Redesigning an antibody Fv against DCN1

The target was Defective in cullin neddylation protein 1 (DCN1) from Yarrowia lipolytica.

Target sequence: MVRSDWRAQEIRRVMTFTGSKEKTARDALEKFDWNVEVAIDHILNTPQVDLSGASKVFDKYRNADSDEIDLDGTIQYITDLGLSLEEPTVLAVAMTAGSPSVGTFTRKPFVEGWAAIGGDTLPAQQKLCRSFAESMTSLNADFQKIYKFTYGFLLQEGQRVLPQETAVDYWRLLLTGKYEHLDKWLSFVTEKYKRNISRDAWNMLYEFMLFQAKDPSLESYDEDGAWPSVIDEYVEFLKE

Starting heavy and light chains, each numbered sequentially: VH: QVQLQQSGPRLVRPSQTLSLTCAISGDSVSSNSAAWSWIRQSPSRGLEWLGRTYYRSKWYNDYAVSVKSRITVNPDTSRNQFTLQLNSVTPEDTALYYCARGPMIFKGGIYFDYWGQGTLVTVSS VL: QSALTQPASVSGSPGQSITISCTGTSSDVGRYNYVSWYQQHPDKAPKVLLYEVSNRPSGVSSRFSGSKSGNTASLTISGLQAEDQADYHCSSYTSSSTYVFGGGTKLTVL

Every structure, gain, loss and tie described here was computed, not measured.

1. Methionine in place of heavy Ile105 (CDR-H3) and histidine in place of light Tyr34 (CDR-L1) left predicted affinity about the same. The methionine lay against target Asp169 instead of Leu71 and Val102. The histidine kept target Leu85 but lost Ile75 and the hydrogen bond to Thr79, at no evident net cost. The starting design remained the current lead.

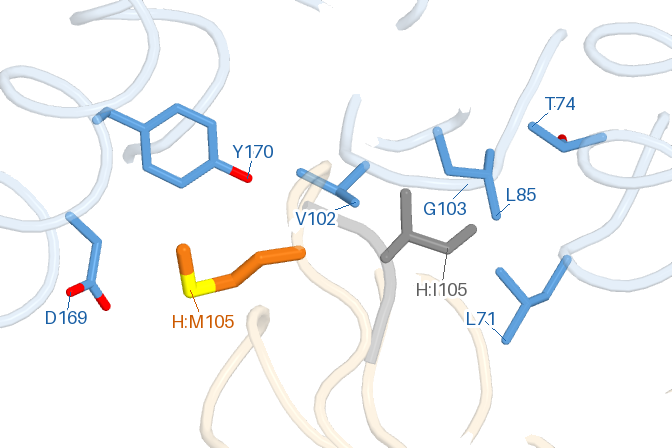
Methionine in place of heavy Ile105 near target Leu71, Val102 and Asp169, with the old side chain gray, the new one orange and target residues blue. Here and below, any dashes link polar atoms that lie close in one sampled model; only those that persist from model to model count as bonds in the text.

2. Isoleucine in place of heavy Ser33 (CDR-H1), methionine in place of heavy Lys107 (CDR-H3) and tryptophan in place of light Tyr93 (CDR-L3) were strongly disfavored by the calculation and dropped. The binder shifted, with the isoleucine against target Glu165. The methionine traded a salt bridge to target Asp169 for packing around Leu71, Ile75 and Leu85, and the tryptophan lost hydrogen bonds to Asp72 and Gln76. No single swap could be blamed.

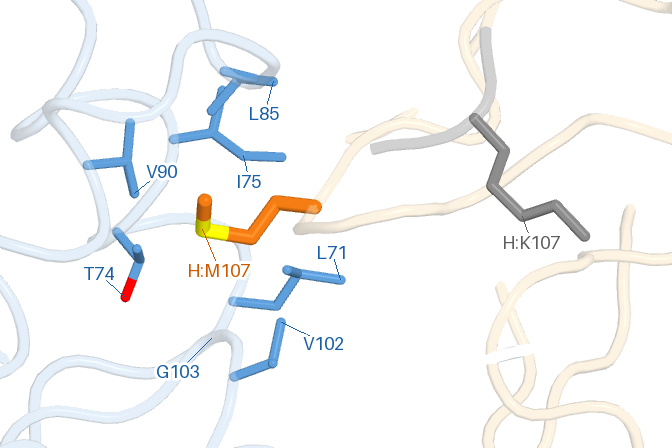
Methionine in place of heavy Lys107 near target Leu71, Ile75 and Leu85, with the old binder overlaid on the new pose.

3. Lysine in place of heavy Ile110 (CDR-H3) was expected to reduce affinity sharply and was discarded. The isoleucine had rested on target Ile75 and Leu85, while the variant could not be placed reliably. That greasy patch probably tolerated a charge poorly.

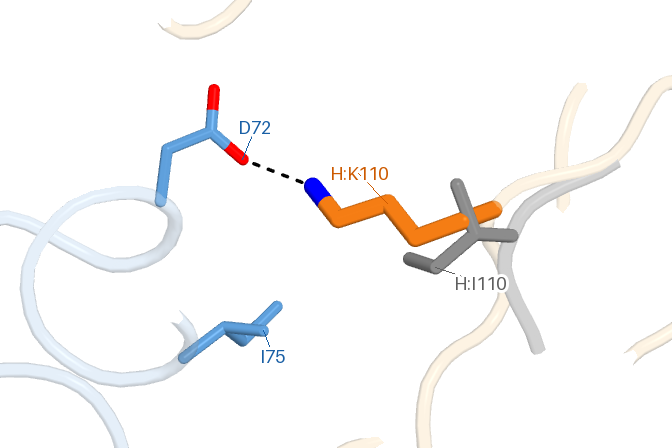
Lysine in place of heavy Ile110 near target Asp72 and Ile75, with the old binder overlaid on the new pose.

4. With lysine in place of heavy Pro103, threonine in place of heavy Phe106 and methionine in place of heavy Lys107, all in CDR-H3, the design was predicted to bind more tightly and became the current lead. The pose moved, and the new lysine paired with target Glu165 and Asp169, whereas proline had touched Leu71. The threonine kept part of the phenylalanine's footprint, target Val90 and Leu173, and added hydrogen bonds to Tyr170 and the Leu85 backbone. The methionine settled among target Val90, Ala94, Phe105 and Phe153. Together, the swaps plausibly filled a hydrophobic pocket while keeping a positive charge beside target Asp169.

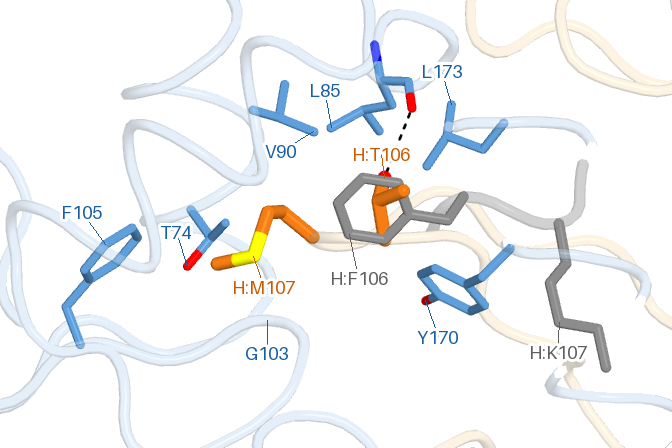
Threonine in place of heavy Phe106 and methionine in place of heavy Lys107, near target Val90, Phe105 and Tyr170.

5. The calculation slightly favored lysine in place of heavy Asp62 (framework), leucine in place of heavy Gly102 (CDR-H3) and glutamine in place of light Ser91 (CDR-L3), and all were kept. The aspartate had sat near target Asp70 and Asp72, so relief of repulsion may have helped, although the lysine only grazed Asp72. The other positions had no lasting target contact before or after.

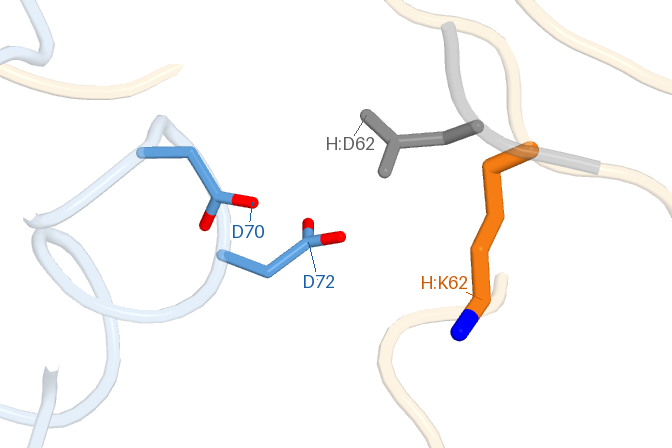
Lysine in place of heavy Asp62 beside target Asp70 and Asp72.

6. This round put tyrosine in place of heavy Arg52 and phenylalanine in place of heavy Tyr54 (both CDR-H2), valine in place of heavy Thr106, and leucine in place of light Tyr32 (CDR-L1). The variant was predicted to bind more weakly and was set aside. The valine packed more broadly, but the arginine's salt bridge to target Asp72 disappeared, as did hydrogen bonds to Gln76 and the Leu71 and Leu85 backbones. Extra packing apparently could not repay the polar losses.

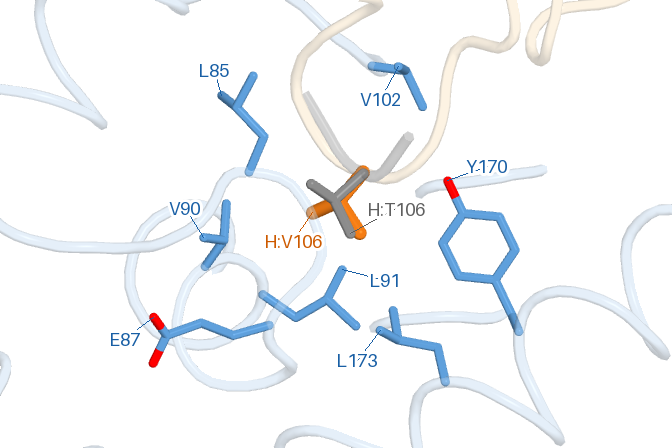
Valine in place of heavy Thr106 among target Leu85, Val90, Tyr170 and Leu173.

7. Asparagine in place of both heavy Arg52 and light Tyr32, with methionine in place of light Glu52 (CDR-L2), made little difference to computed affinity, so the current lead stood. The asparagines gave up bonds to target Asp72 and Gln76. The methionine lost hydrogen bonds too, but removed a negative charge beside target Glu86, which may have compensated.

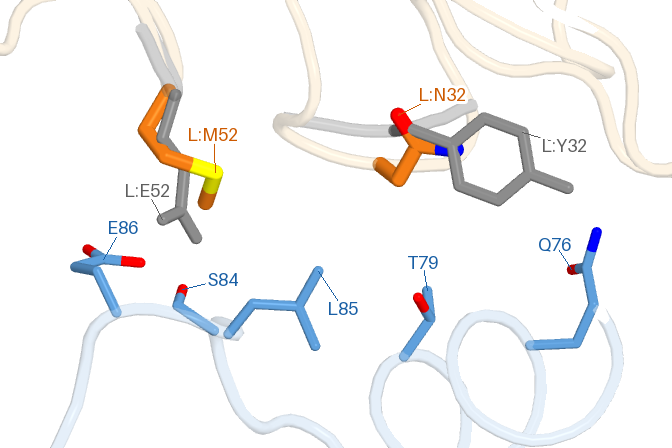
Methionine in place of light Glu52 and asparagine in place of light Tyr32, near target Gln76, Thr79 and Glu86.

8. Isoleucine in place of heavy Ser33, glutamate in place of heavy Lys68 (framework), alanine in place of heavy Gly109 (CDR-H3) and histidine in place of light Ser36 (CDR-L1) were expected to enhance affinity slightly, and were carried forward. The isoleucine reached target Thr166, and the alanine pressed on Leu71, which glycine had only brushed. That added packing was a possible cause, since the other positions had no stable target contact.

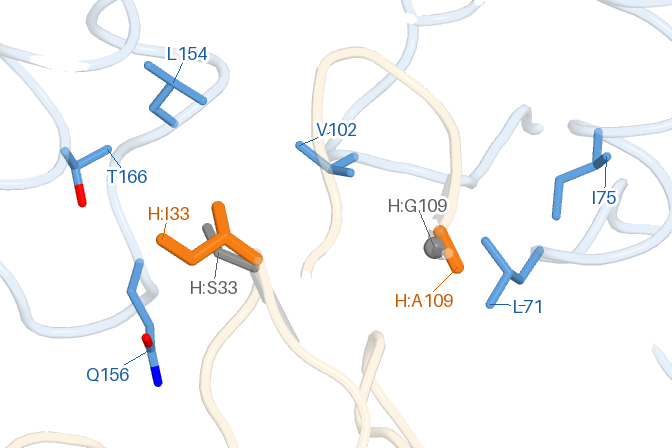
Alanine in place of heavy Gly109 and isoleucine in place of heavy Ser33, near target Leu71 and Thr166.

9. The calculation was indifferent to glycine in place of heavy Ala109 plus tryptophan in place of light Tyr93, and neither was adopted. The glycine withdrew from target Leu71, while the tryptophan kept Ile75 and lay against Asp72 without tyrosine's hydrogen bond. Each swap from round 2 had now been tolerated in another setting, suggesting that the earlier loss depended on context.

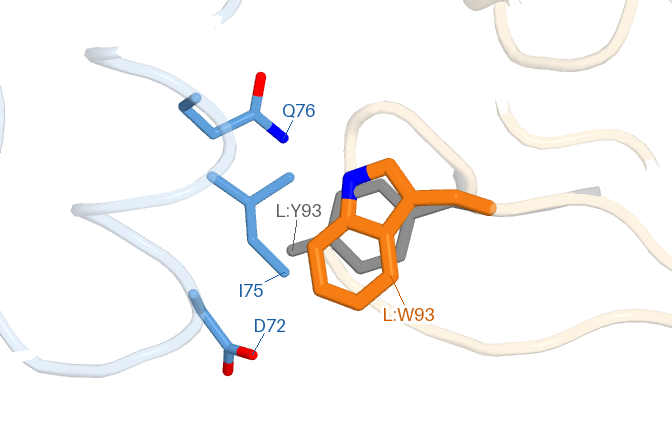
Tryptophan in place of light Tyr93 beside target Asp72, Ile75 and Gln76.

10. With tyrosine in place of heavy Ser30 (CDR-H1), phenylalanine in place of heavy Arg56 (CDR-H2), and asparagine in place of both heavy Lys103 and light Tyr51 (framework), the design was predicted to bind far more weakly and was dropped. Both new rings found packing, but side-chain hydrogen bonds to target Gln156 and the Val102 backbone were lost. The asparagines loosened contact with target Glu86 and removed a charge near Asp169. Shedding positive charge against this acidic surface may have contributed.

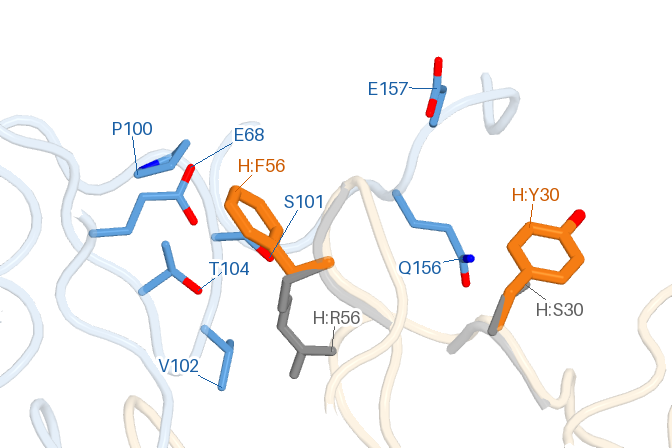
Phenylalanine in place of heavy Arg56 and tyrosine in place of heavy Ser30, near target Ser101, Val102 and Gln156.

11. Glutamine in place of heavy Lys58 (CDR-H2), isoleucine in place of heavy Gly108 (CDR-H3), arginine in place of light Tyr51 and lysine in place of light Ser97 (CDR-L3) left predicted binding level and were not kept. The isoleucine gained packing against target Ile75 and Ile78, and the arginine a salt bridge to Glu86, while the other swaps changed little. Losses elsewhere, including heavy Thr106's hydrogen bond to target Leu85, perhaps offset this.

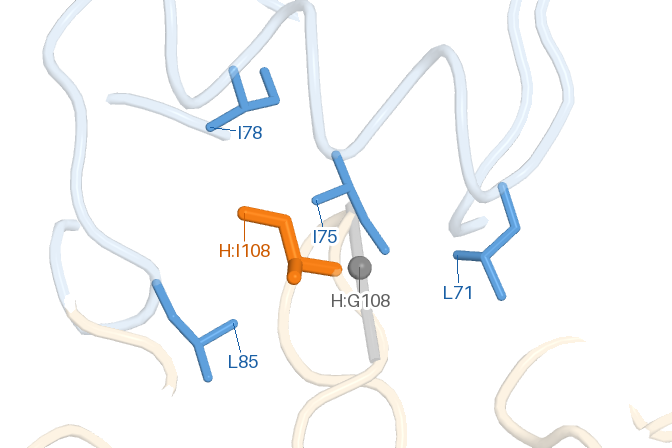
Isoleucine in place of heavy Gly108 near target Ile75 and Ile78.

12. Leucine in place of heavy Met104 (CDR-H3), glycine in place of heavy Ala109, lysine in place of light Asn55 (CDR-L2) and aspartate in place of light Thr94 (CDR-L3) were expected to enhance affinity, and this design became the current lead. Where asparagine had hardly reached target Glu86, the lysine formed a salt bridge and hydrogen-bonded to its backbone and to Ser84. That was the likeliest contributor, though it was not tested alone. The leucine retained target Leu71 and Val102, the glycine eased off Leu71, and the aspartate found no steady partner.

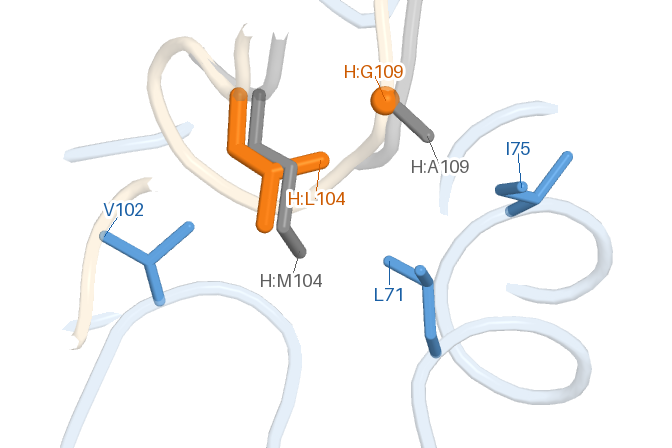
Leucine in place of heavy Met104 and glycine in place of heavy Ala109, near target Leu71, Ile75 and Val102.

13. In CDR-L1, leucine in place of light Arg31 and lysine in place of light Tyr32 were neutral in the calculation, leaving the current lead unchanged. The leucine exchanged a salt bridge to target Asp80 for contact with Thr79, and the lysine left the tyrosine's site for Gly82 and Leu83. This region seemed to accept either arrangement.

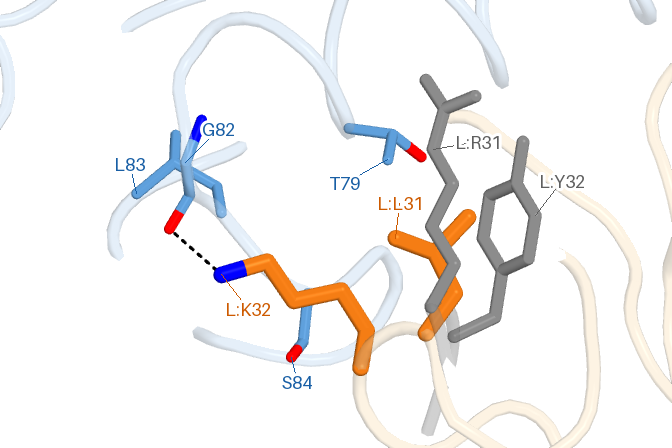
Lysine in place of light Tyr32 and leucine in place of light Arg31 near target Thr79, Gly82 and Leu83, with the old binder overlaid on the new pose.

14. Tryptophan in place of light Tyr34 and asparagine in place of light Lys55 were disfavored by the calculation and discarded. The larger ring kept target Leu85 and added Ile75. The asparagine still hydrogen-bonded to target Glu86 but lost the salt bridge and the Ser84 bond, which may have outweighed the new packing.

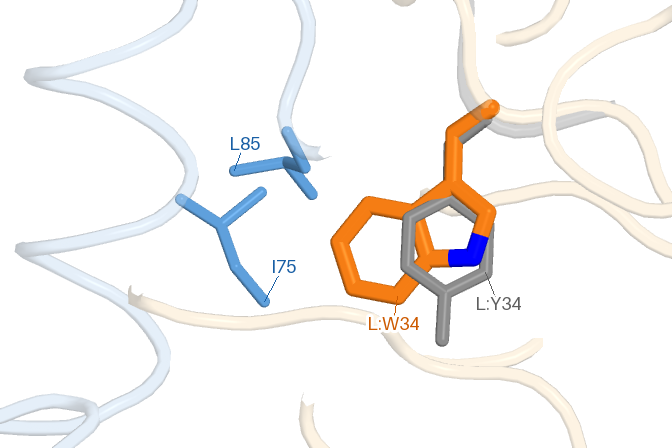
Tryptophan in place of light Tyr34 beside target Ile75 and Leu85.

15. Asparagine in place of light Lys55, paired with tryptophan in place of light Tyr99 (CDR-L3), was expected to reduce affinity and was not adopted. The tryptophan lost only a faint contact with target Leu71. The salt bridge to target Glu86 vanished again, strengthening the case for the lysine.

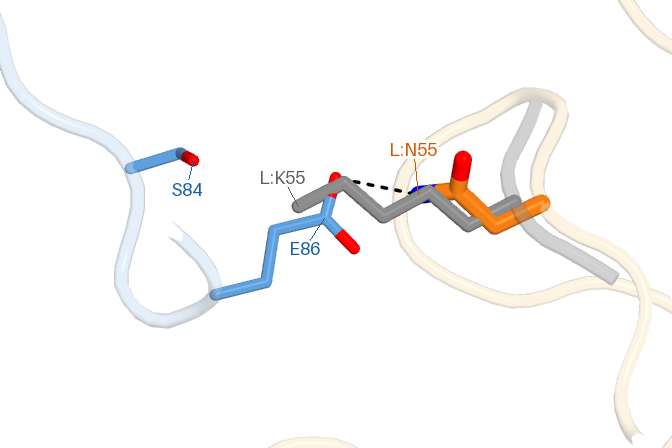
Asparagine in place of light Lys55 near target Ser84 and Glu86.

16. Leucine in place of light Glu52 left modelled affinity essentially unchanged, and the current lead held. The leucine rested against target Leu85 and Glu86 without the glutamate's hydrogen bonds to their backbones. As in round 7, reduced repulsion from target Glu86 may have balanced the lost bonds.

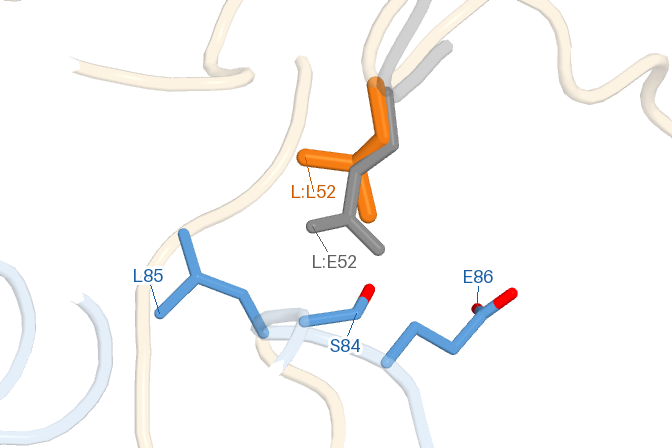
Leucine in place of light Glu52 beside target Ser84, Leu85 and Glu86.

17. A variant with tyrosine in place of heavy Ile33, glutamine in place of light Glu52 and asparagine in place of light Lys55 was predicted to bind slightly more weakly and was dropped. Both light-chain residues largely let go of the target loop from Ser84 to Glu86. The tyrosine kept target Thr166, reached Pro163 and bonded to the Leu154 backbone, possibly softening the loss, although heavy Asn32 gave up its own bond there.

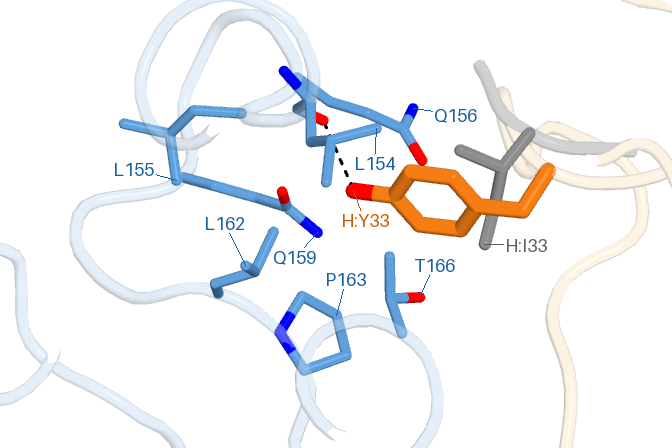
Tyrosine in place of heavy Ile33 near target Leu154, Pro163 and Thr166.

The best design came from round 12 and was predicted to bind far more tightly than the start, with a confidently modelled interface.

Final sequences: VH: QVQLQQSGPRLVRPSQTLSLTCAISGDSVSSNIAAWSWIRQSPSRGLEWLGRTYYRSKWYNKYAVSVESRITVNPDTSRNQFTLQLNSVTPEDTALYYCARLKLITMGGIYFDYWGQGTLVTVSS VL: QSALTQPASVSGSPGQSITISCTGTSSDVGRYNYVHWYQQHPDKAPKVLLYEVSKRPSGVSSRFSGSKSGNTASLTISGLQAEDQADYHCQSYDSSSTYVFGGGTKLTVL

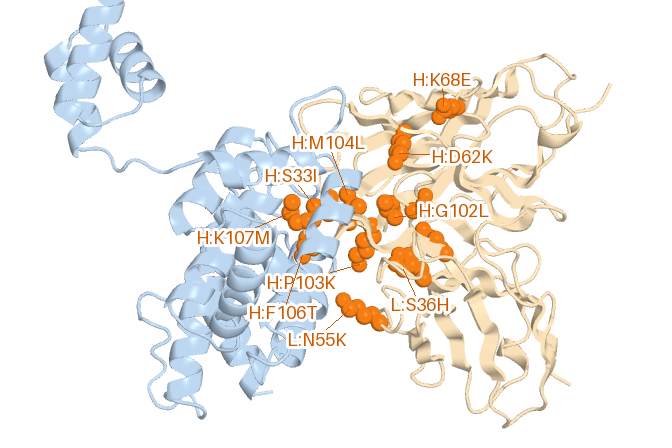
The final complex, with the target pale blue, the binder pale orange and side chains that differ from the start as orange spheres.

The predictions favored a CDR-H3 that covered the target's hydrophobic site. Heavy Met107 put a flexible nonpolar side chain against target Val90, Phe105 and Phe153, heavy Leu104 covered target Leu71 and Val102, and heavy Ile110 lay on target Leu85. Heavy Thr106 combined packing with a hydroxyl able to bond to the target backbone.

Around that core they favored positive charges facing acids: light Lys55 at target Glu86, heavy Lys103 at target Asp169, and heavy Arg52 and Lys62 at target Asp72. Heavy Tyr54 and Arg56 supplied hydrogen bonds to the target backbone, while light positions 31, 32 and 52 were more forgiving.

The clearest thing to avoid was lysine at heavy position 110. Grouped swaps, which gave less certain evidence, also argued against an acid at heavy position 62, giving up light Lys55, or trading several polar bonds at once for extra packing.